The target is a scytalone dehydratase-like domain-containing protein from Dikarya.

Target sequence: MASQQPTFQDVLGCQEALYEWAESYDTKDWDRLAKCIAPTLRIDYRSFLDKLWEAMAADEFIQMASSPHFLGNKRIKTQHFVGGAVRWTKTSDTDMVGYHQMRVAHQKYEDEELTRVAVKGHAHGMATVQYRKVDGTWKFAGIEPGIRWSEYDYDKIFQPDGTA

Starting minibinder: SLLERLIEEVLAVIAEPNPDFRRINAILKRIADLIADSKPALWLFIQFVIYKLERYDADPNDETERDAEKALSAVGHELGKLLAELRRARQ

All structures and binding changes here are computed, not measured, and reflect how a prediction model judges each mutant's interface.

Q: What do P40A, F45R and E78D do to the starting design?

A: They make it a poorer predicted binder. On binder helix 3, Phe45 lay against the target's His69 and Pro160, whereas arginine only grazes His69. Ala40 keeps proline's neighbours, but the shorter Asp78 on helix 4 loses its hydrogen bond to target His69, and the binder shifts.

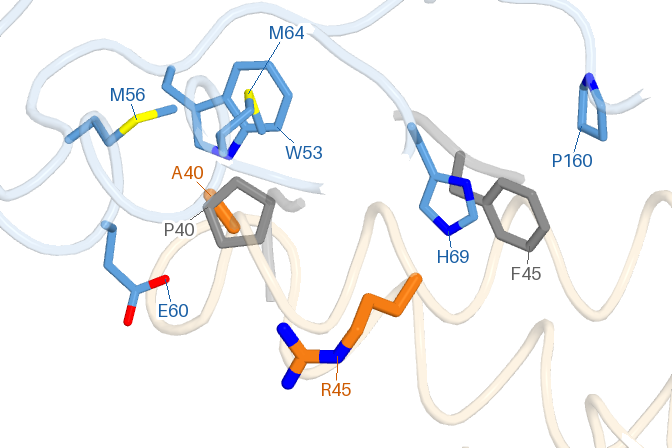
P40A and F45R near target Trp53, Glu60, His69 and Pro160, with old side chains gray, new ones orange and target residues blue. Here and below, any dashes link polar atoms that lie close in one sampled model; the text follows the consensus of the predictions, so the two can differ.

Q: How about D37Y, P40L and F48L?

A: This mutant is a far poorer predicted binder. It replaces Asp37's salt bridge to target Lys51, Pro40's ring against target Trp53, and Phe48's ring against target Phe158 and Pro160. The mutant cannot be placed reliably, so its contacts are unknown.

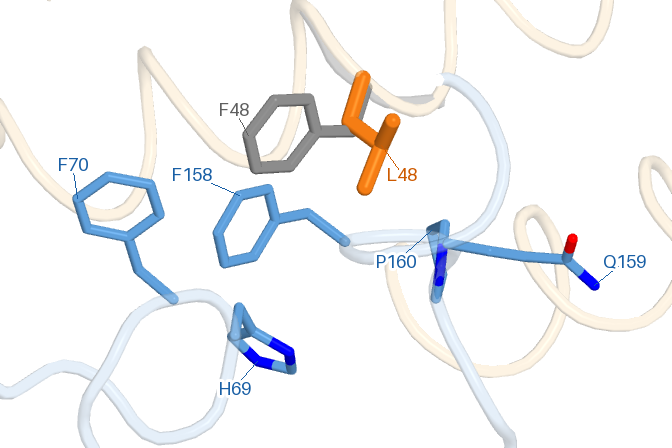
F48L laid onto the earlier design's pose, near target Phe70, Phe158 and Pro160.

Q: What follows from A36E on helix 2, with D67N and K70N on helix 4?

A: The set is predicted to be very harmful. Glu36 adds a salt bridge to target Lys51, Asn70 meets target Gly162, and Asn67 has no lasting partner. Losses elsewhere may matter more, including binder Phe45's contact with target Pro160 and binder Gln47's with target Leu49.

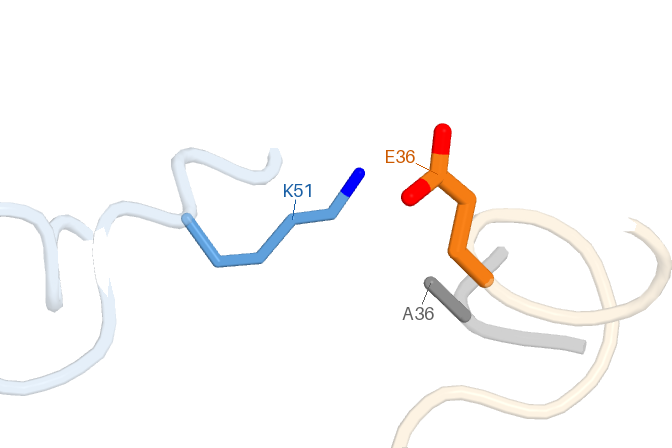
A36E beside target Lys51.

Q: And F21Y, Y51R and S73E?

A: The result is a better predicted binder and becomes the working design. On helix 3, Arg51 gives up tyrosine's hydrogen bond to target Asp155 and brushes the target's Phe48 and Leu49. Glu73 on helix 4 newly reaches target Thr163, while Tyr21 stays off the interface. No single mutation can be credited.

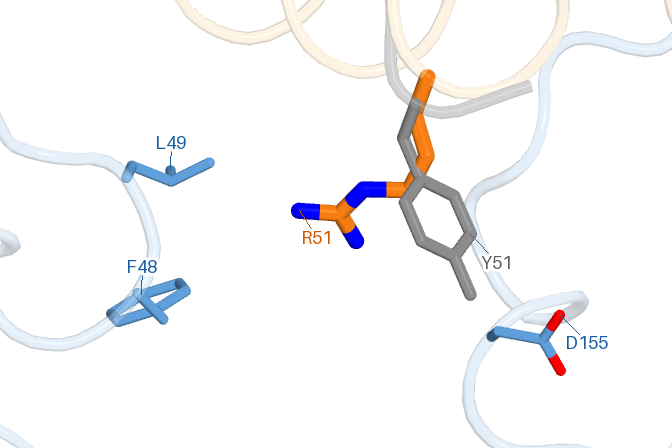
Y51R with target Phe48, Leu49 and Asp155.

Q: What happens with Y21F, W43F and K52A?

A: They are predicted to be very helpful, and this mutant is now the working design. Position 21 reverts. On helix 3, the smaller Phe43 keeps tryptophan's contacts with target Leu49, Lys51 and Trp53. Ala52 drops lysine's hydrogen bond to target Gln159, which bonds to binder Arg55 and Asp67 instead, perhaps because room has opened. Binder Arg51 also gains a hydrogen bond to the backbone of target Phe48.

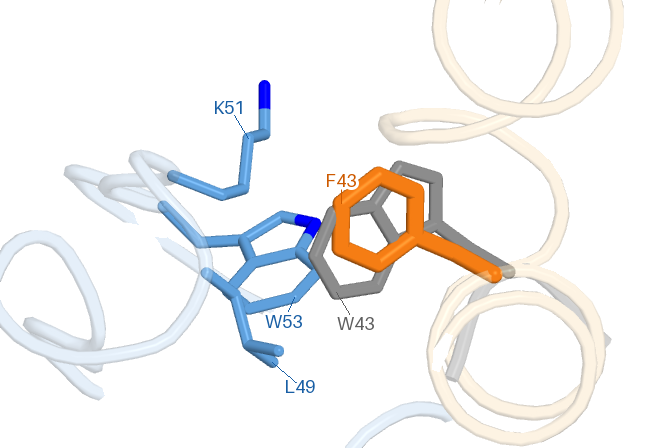
W43F among target Leu49, Lys51 and Trp53.

Q: How does the working design take L44Q, D59N and R87E?

A: It becomes a much poorer predicted binder. Leu44 on helix 3 touched the target's hydrophobic Met64 and Phe70. The polar glutamine keeps only Met64, and the binder moves. Positions 59 and 87 make no lasting target contact before or after.

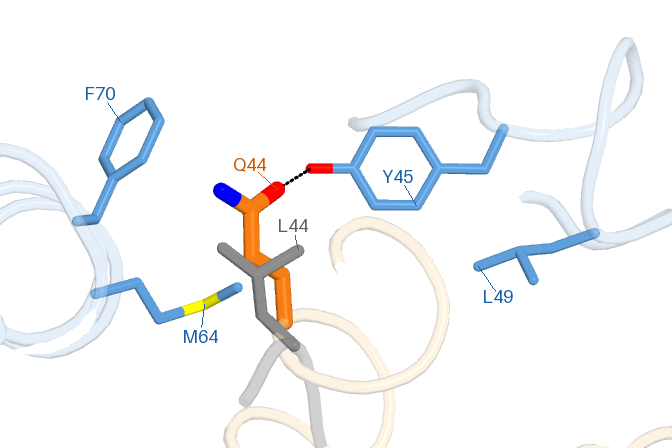
L44Q with target Tyr45, Leu49, Met64 and Phe70.

Q: What if L44Q comes with F45L and A84E?

A: Predicted binding again falls sharply. Gln44 trades target Met64 and Phe70 for Leu49, and binder Phe48 also loses Phe70. Leu45 retains target His69 and Pro160, though without an aromatic ring, and Glu84 is off the interface.

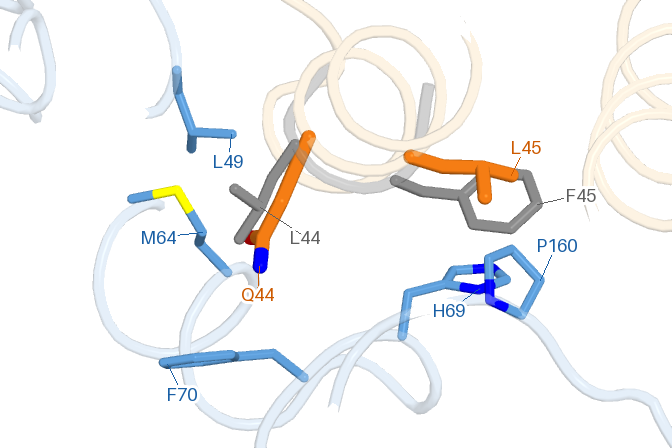
L44Q and F45L near target Leu49, Met64, His69, Phe70 and Pro160.

Q: And L44Q with R5D and N18D?

A: This set is predicted to be harmless but no gain, so it is not kept. Positions 5 and 18 are off the interface. Here Gln44 holds target Met64 and Phe70, adds Leu49 and hydrogen-bonds to Met64's backbone. Glutamine may be tolerable when it preserves leucine's contacts, though why it settles differently here is unclear.

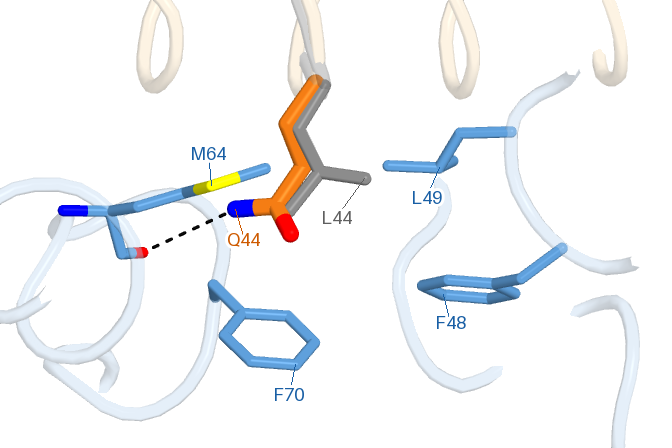
L44Q with target Phe48, Leu49, Met64 and Phe70.

Q: What do P40Y, F48W and V49N do on helix 3?

A: They are predicted to be harmful, despite added contacts. Tyr40 gains target Met64, Trp48 hydrogen-bonds to the backbone of target His69, and Asn49 rests against target Pro160. The larger rings may displace other contacts, since binder Ala41 loses Met64 and binder Ala71 loses Pro160.

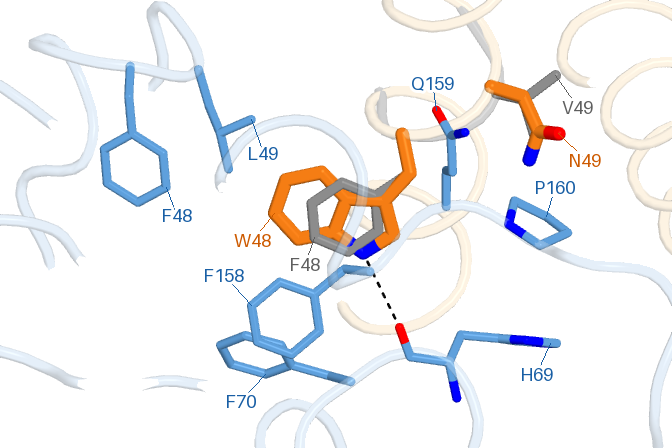
F48W and V49N near target Leu49, His69, Phe70, Phe158 and Pro160.

Q: How do P40K, A41N and R55K fare?

A: They give a poorer predicted binder. Lys40 forms a salt bridge with target Glu60, but Asn41 only skims target Met64, where alanine sat closely. Lys55 keeps arginine's salt bridge to target Asp155 while losing its hydrogen bond to Gln159.

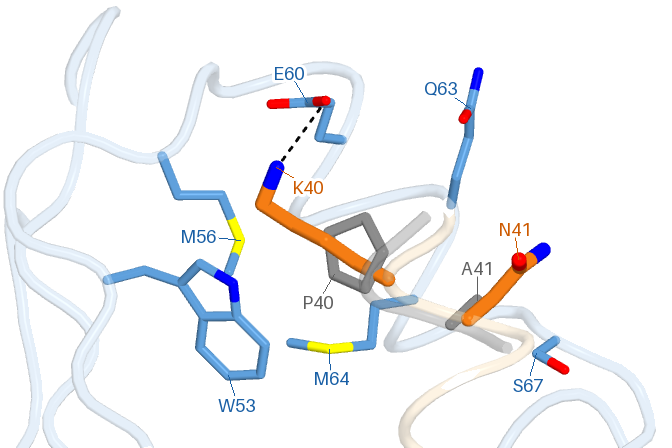
P40K and A41N near target Trp53, Glu60, Gln63 and Met64.

Q: What about R55Y, D67Y and A74N?

A: Predicted binding is about unchanged, and the working design stays. Tyr55 lies against target Asp155 and Gln159, and Tyr67 against target Lys156, Gln159 and Asp161, so ring packing may offset the lost salt bridge and hydrogen bonds. Asn74 loosens alanine's contact with target Gly162.

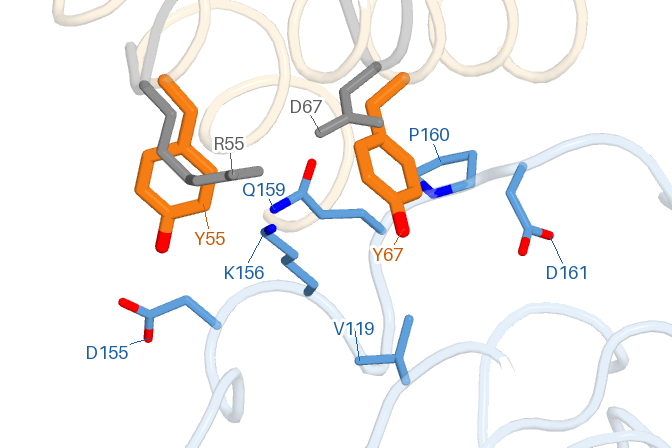
D67Y and R55Y near target Asp155, Lys156, Gln159 and Asp161.

Q: Where do A36M, D37Q and F45Q lead?

A: To a far poorer predicted binder. Met36 gains contact with target Leu52, but the neutral Gln37 loses the salt bridge to target Lys51. Gln45 leaves target Pro160 and hydrogen-bonds to His69, which binder Glu78 no longer holds.

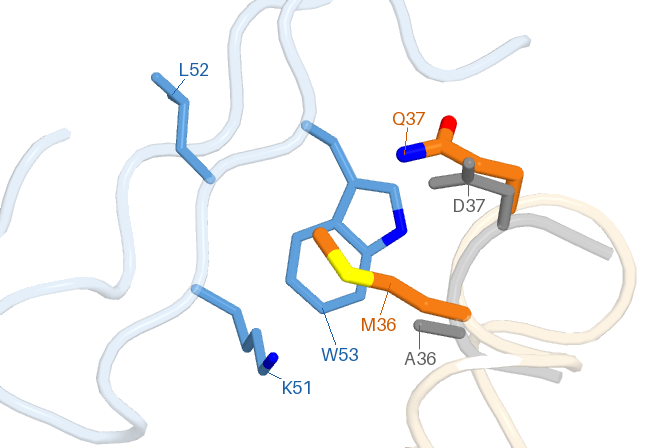
A36M and D37Q beside target Lys51, Leu52 and Trp53.

Q: What is the effect of F43I, F45A and E73S?

A: Great harm is predicted. Each side chain shrinks and loses a target partner: Leu49 for Ile43, Pro160 for Ala45, and Thr163 for Ser73. The two rings probably supplied hydrophobic coverage that these smaller residues cannot.

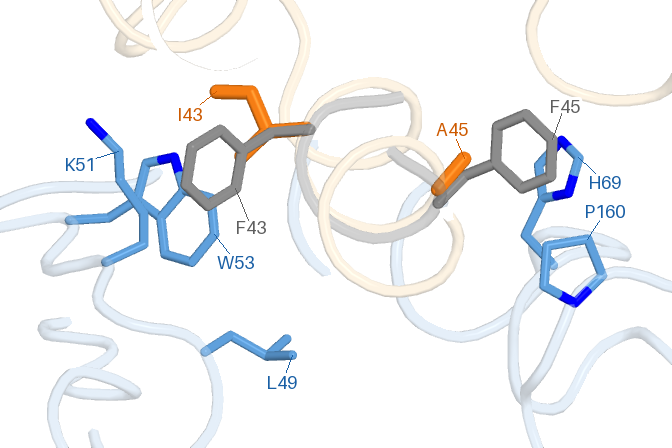
F43I and F45A near target Leu49, Trp53, His69 and Pro160.

Q: Suppose the mutations are A41V, E63Y and D67W?

A: The mutant is a much poorer predicted binder. Val41 adds contact with target Gln63. On helix 4, Tyr63 loses glutamate's salt bridge to target Lys156, and Trp67 loses aspartate's hydrogen bond to target Gln159. Since Tyr67 was tolerated earlier, an aromatic residue at 67 is not a sufficient explanation.

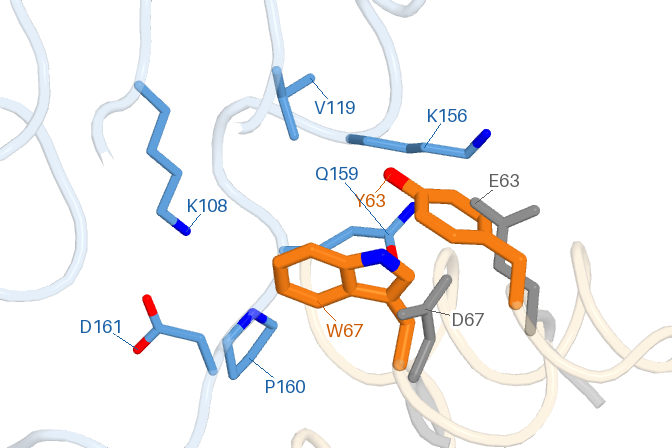
D67W and E63Y near target Lys156, Gln159, Pro160 and Asp161.

Q: What comes of R51F, A71K and E78L?

A: Together they are predicted to be very harmful. Two hydrogen bonds go with the polar side chains: Arg51's to the backbone of target Phe48, and Glu78's to target His69. Lys71 still touches target Pro160, but its bulk may disturb that loop, where binder Glu73 loses Thr163.

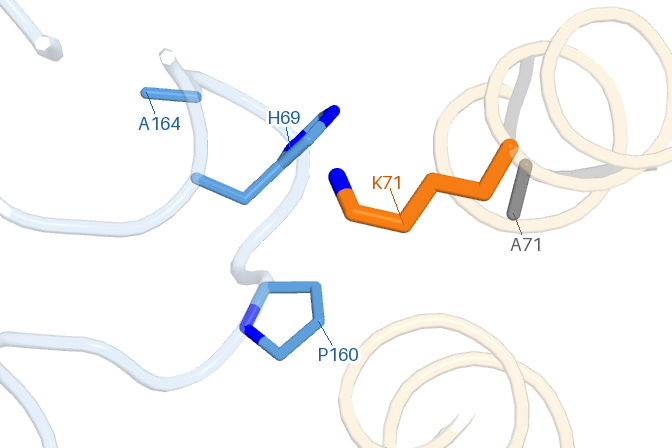
A71K near target His69, Pro160 and Ala164, with the old binder laid onto the new pose.

Q: How about F43R, F48I and E78S?

A: These yield a far poorer predicted binder, with no trustworthy placement from which to read contacts. The likely cost is removing two rings from hydrophobic target patches (Leu49 and Trp53 at 43, Phe70 and Phe158 at 48), along with the glutamate that bonded to target His69.

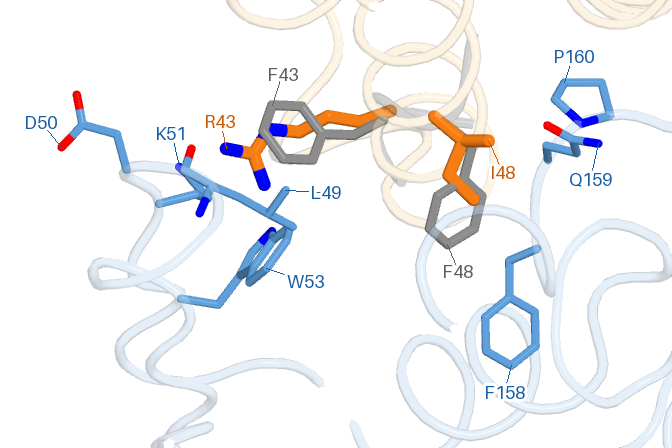
F48I and F43R laid onto the earlier design's pose, near target Leu49, Lys51, Trp53 and Phe158.

The best design overall carries W43F, Y51R, K52A and S73E, and is a far better predicted binder than the start.

Final sequence: SLLERLIEEVLAVIAEPNPDFRRINAILKRIADLIADSKPALFLFIQFVIRALERYDADPNDETERDAEKALEAVGHELGKLLAELRRARQ

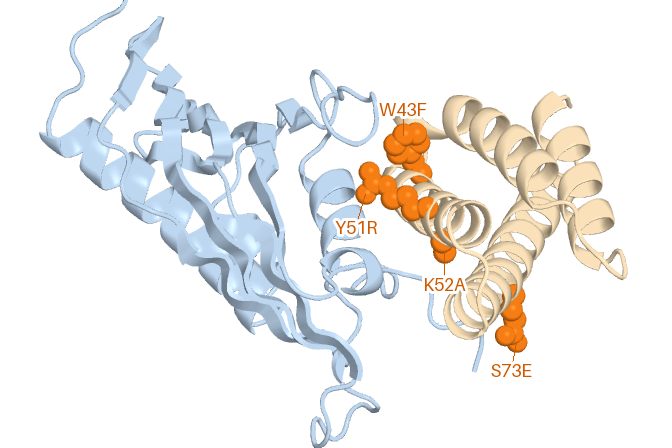
The final complex, with the target pale blue, the binder pale orange and side chains that differ from the start as orange spheres.

Because mutations came in groups, each position's preference is an inference. The predictions favor a hydrophobic face on binder helix 3: Phe43 against target Leu49 and Trp53, Leu44 against Met64 and Phe70, Phe45 against His69 and Pro160, and Phe48 against Phe70 and Phe158, with compact residues at 40, 41 and 52.

Around that face they favor charged binder side chains: Asp37 for target Lys51, Arg51 for the backbone of target Phe48, Glu63 for target Lys156, Glu73 for target Thr163 and Glu78 for target His69. Binder positions 55 and 67 appear to accept either their charged residues or a pair of tyrosines. The predictions disfavor swapping the interface phenylalanines for smaller or polar residues, enlarging positions 36, 40, 41 or 71, and giving up the acids at 37, 63 or 78, even when the mutant gains a contact elsewhere.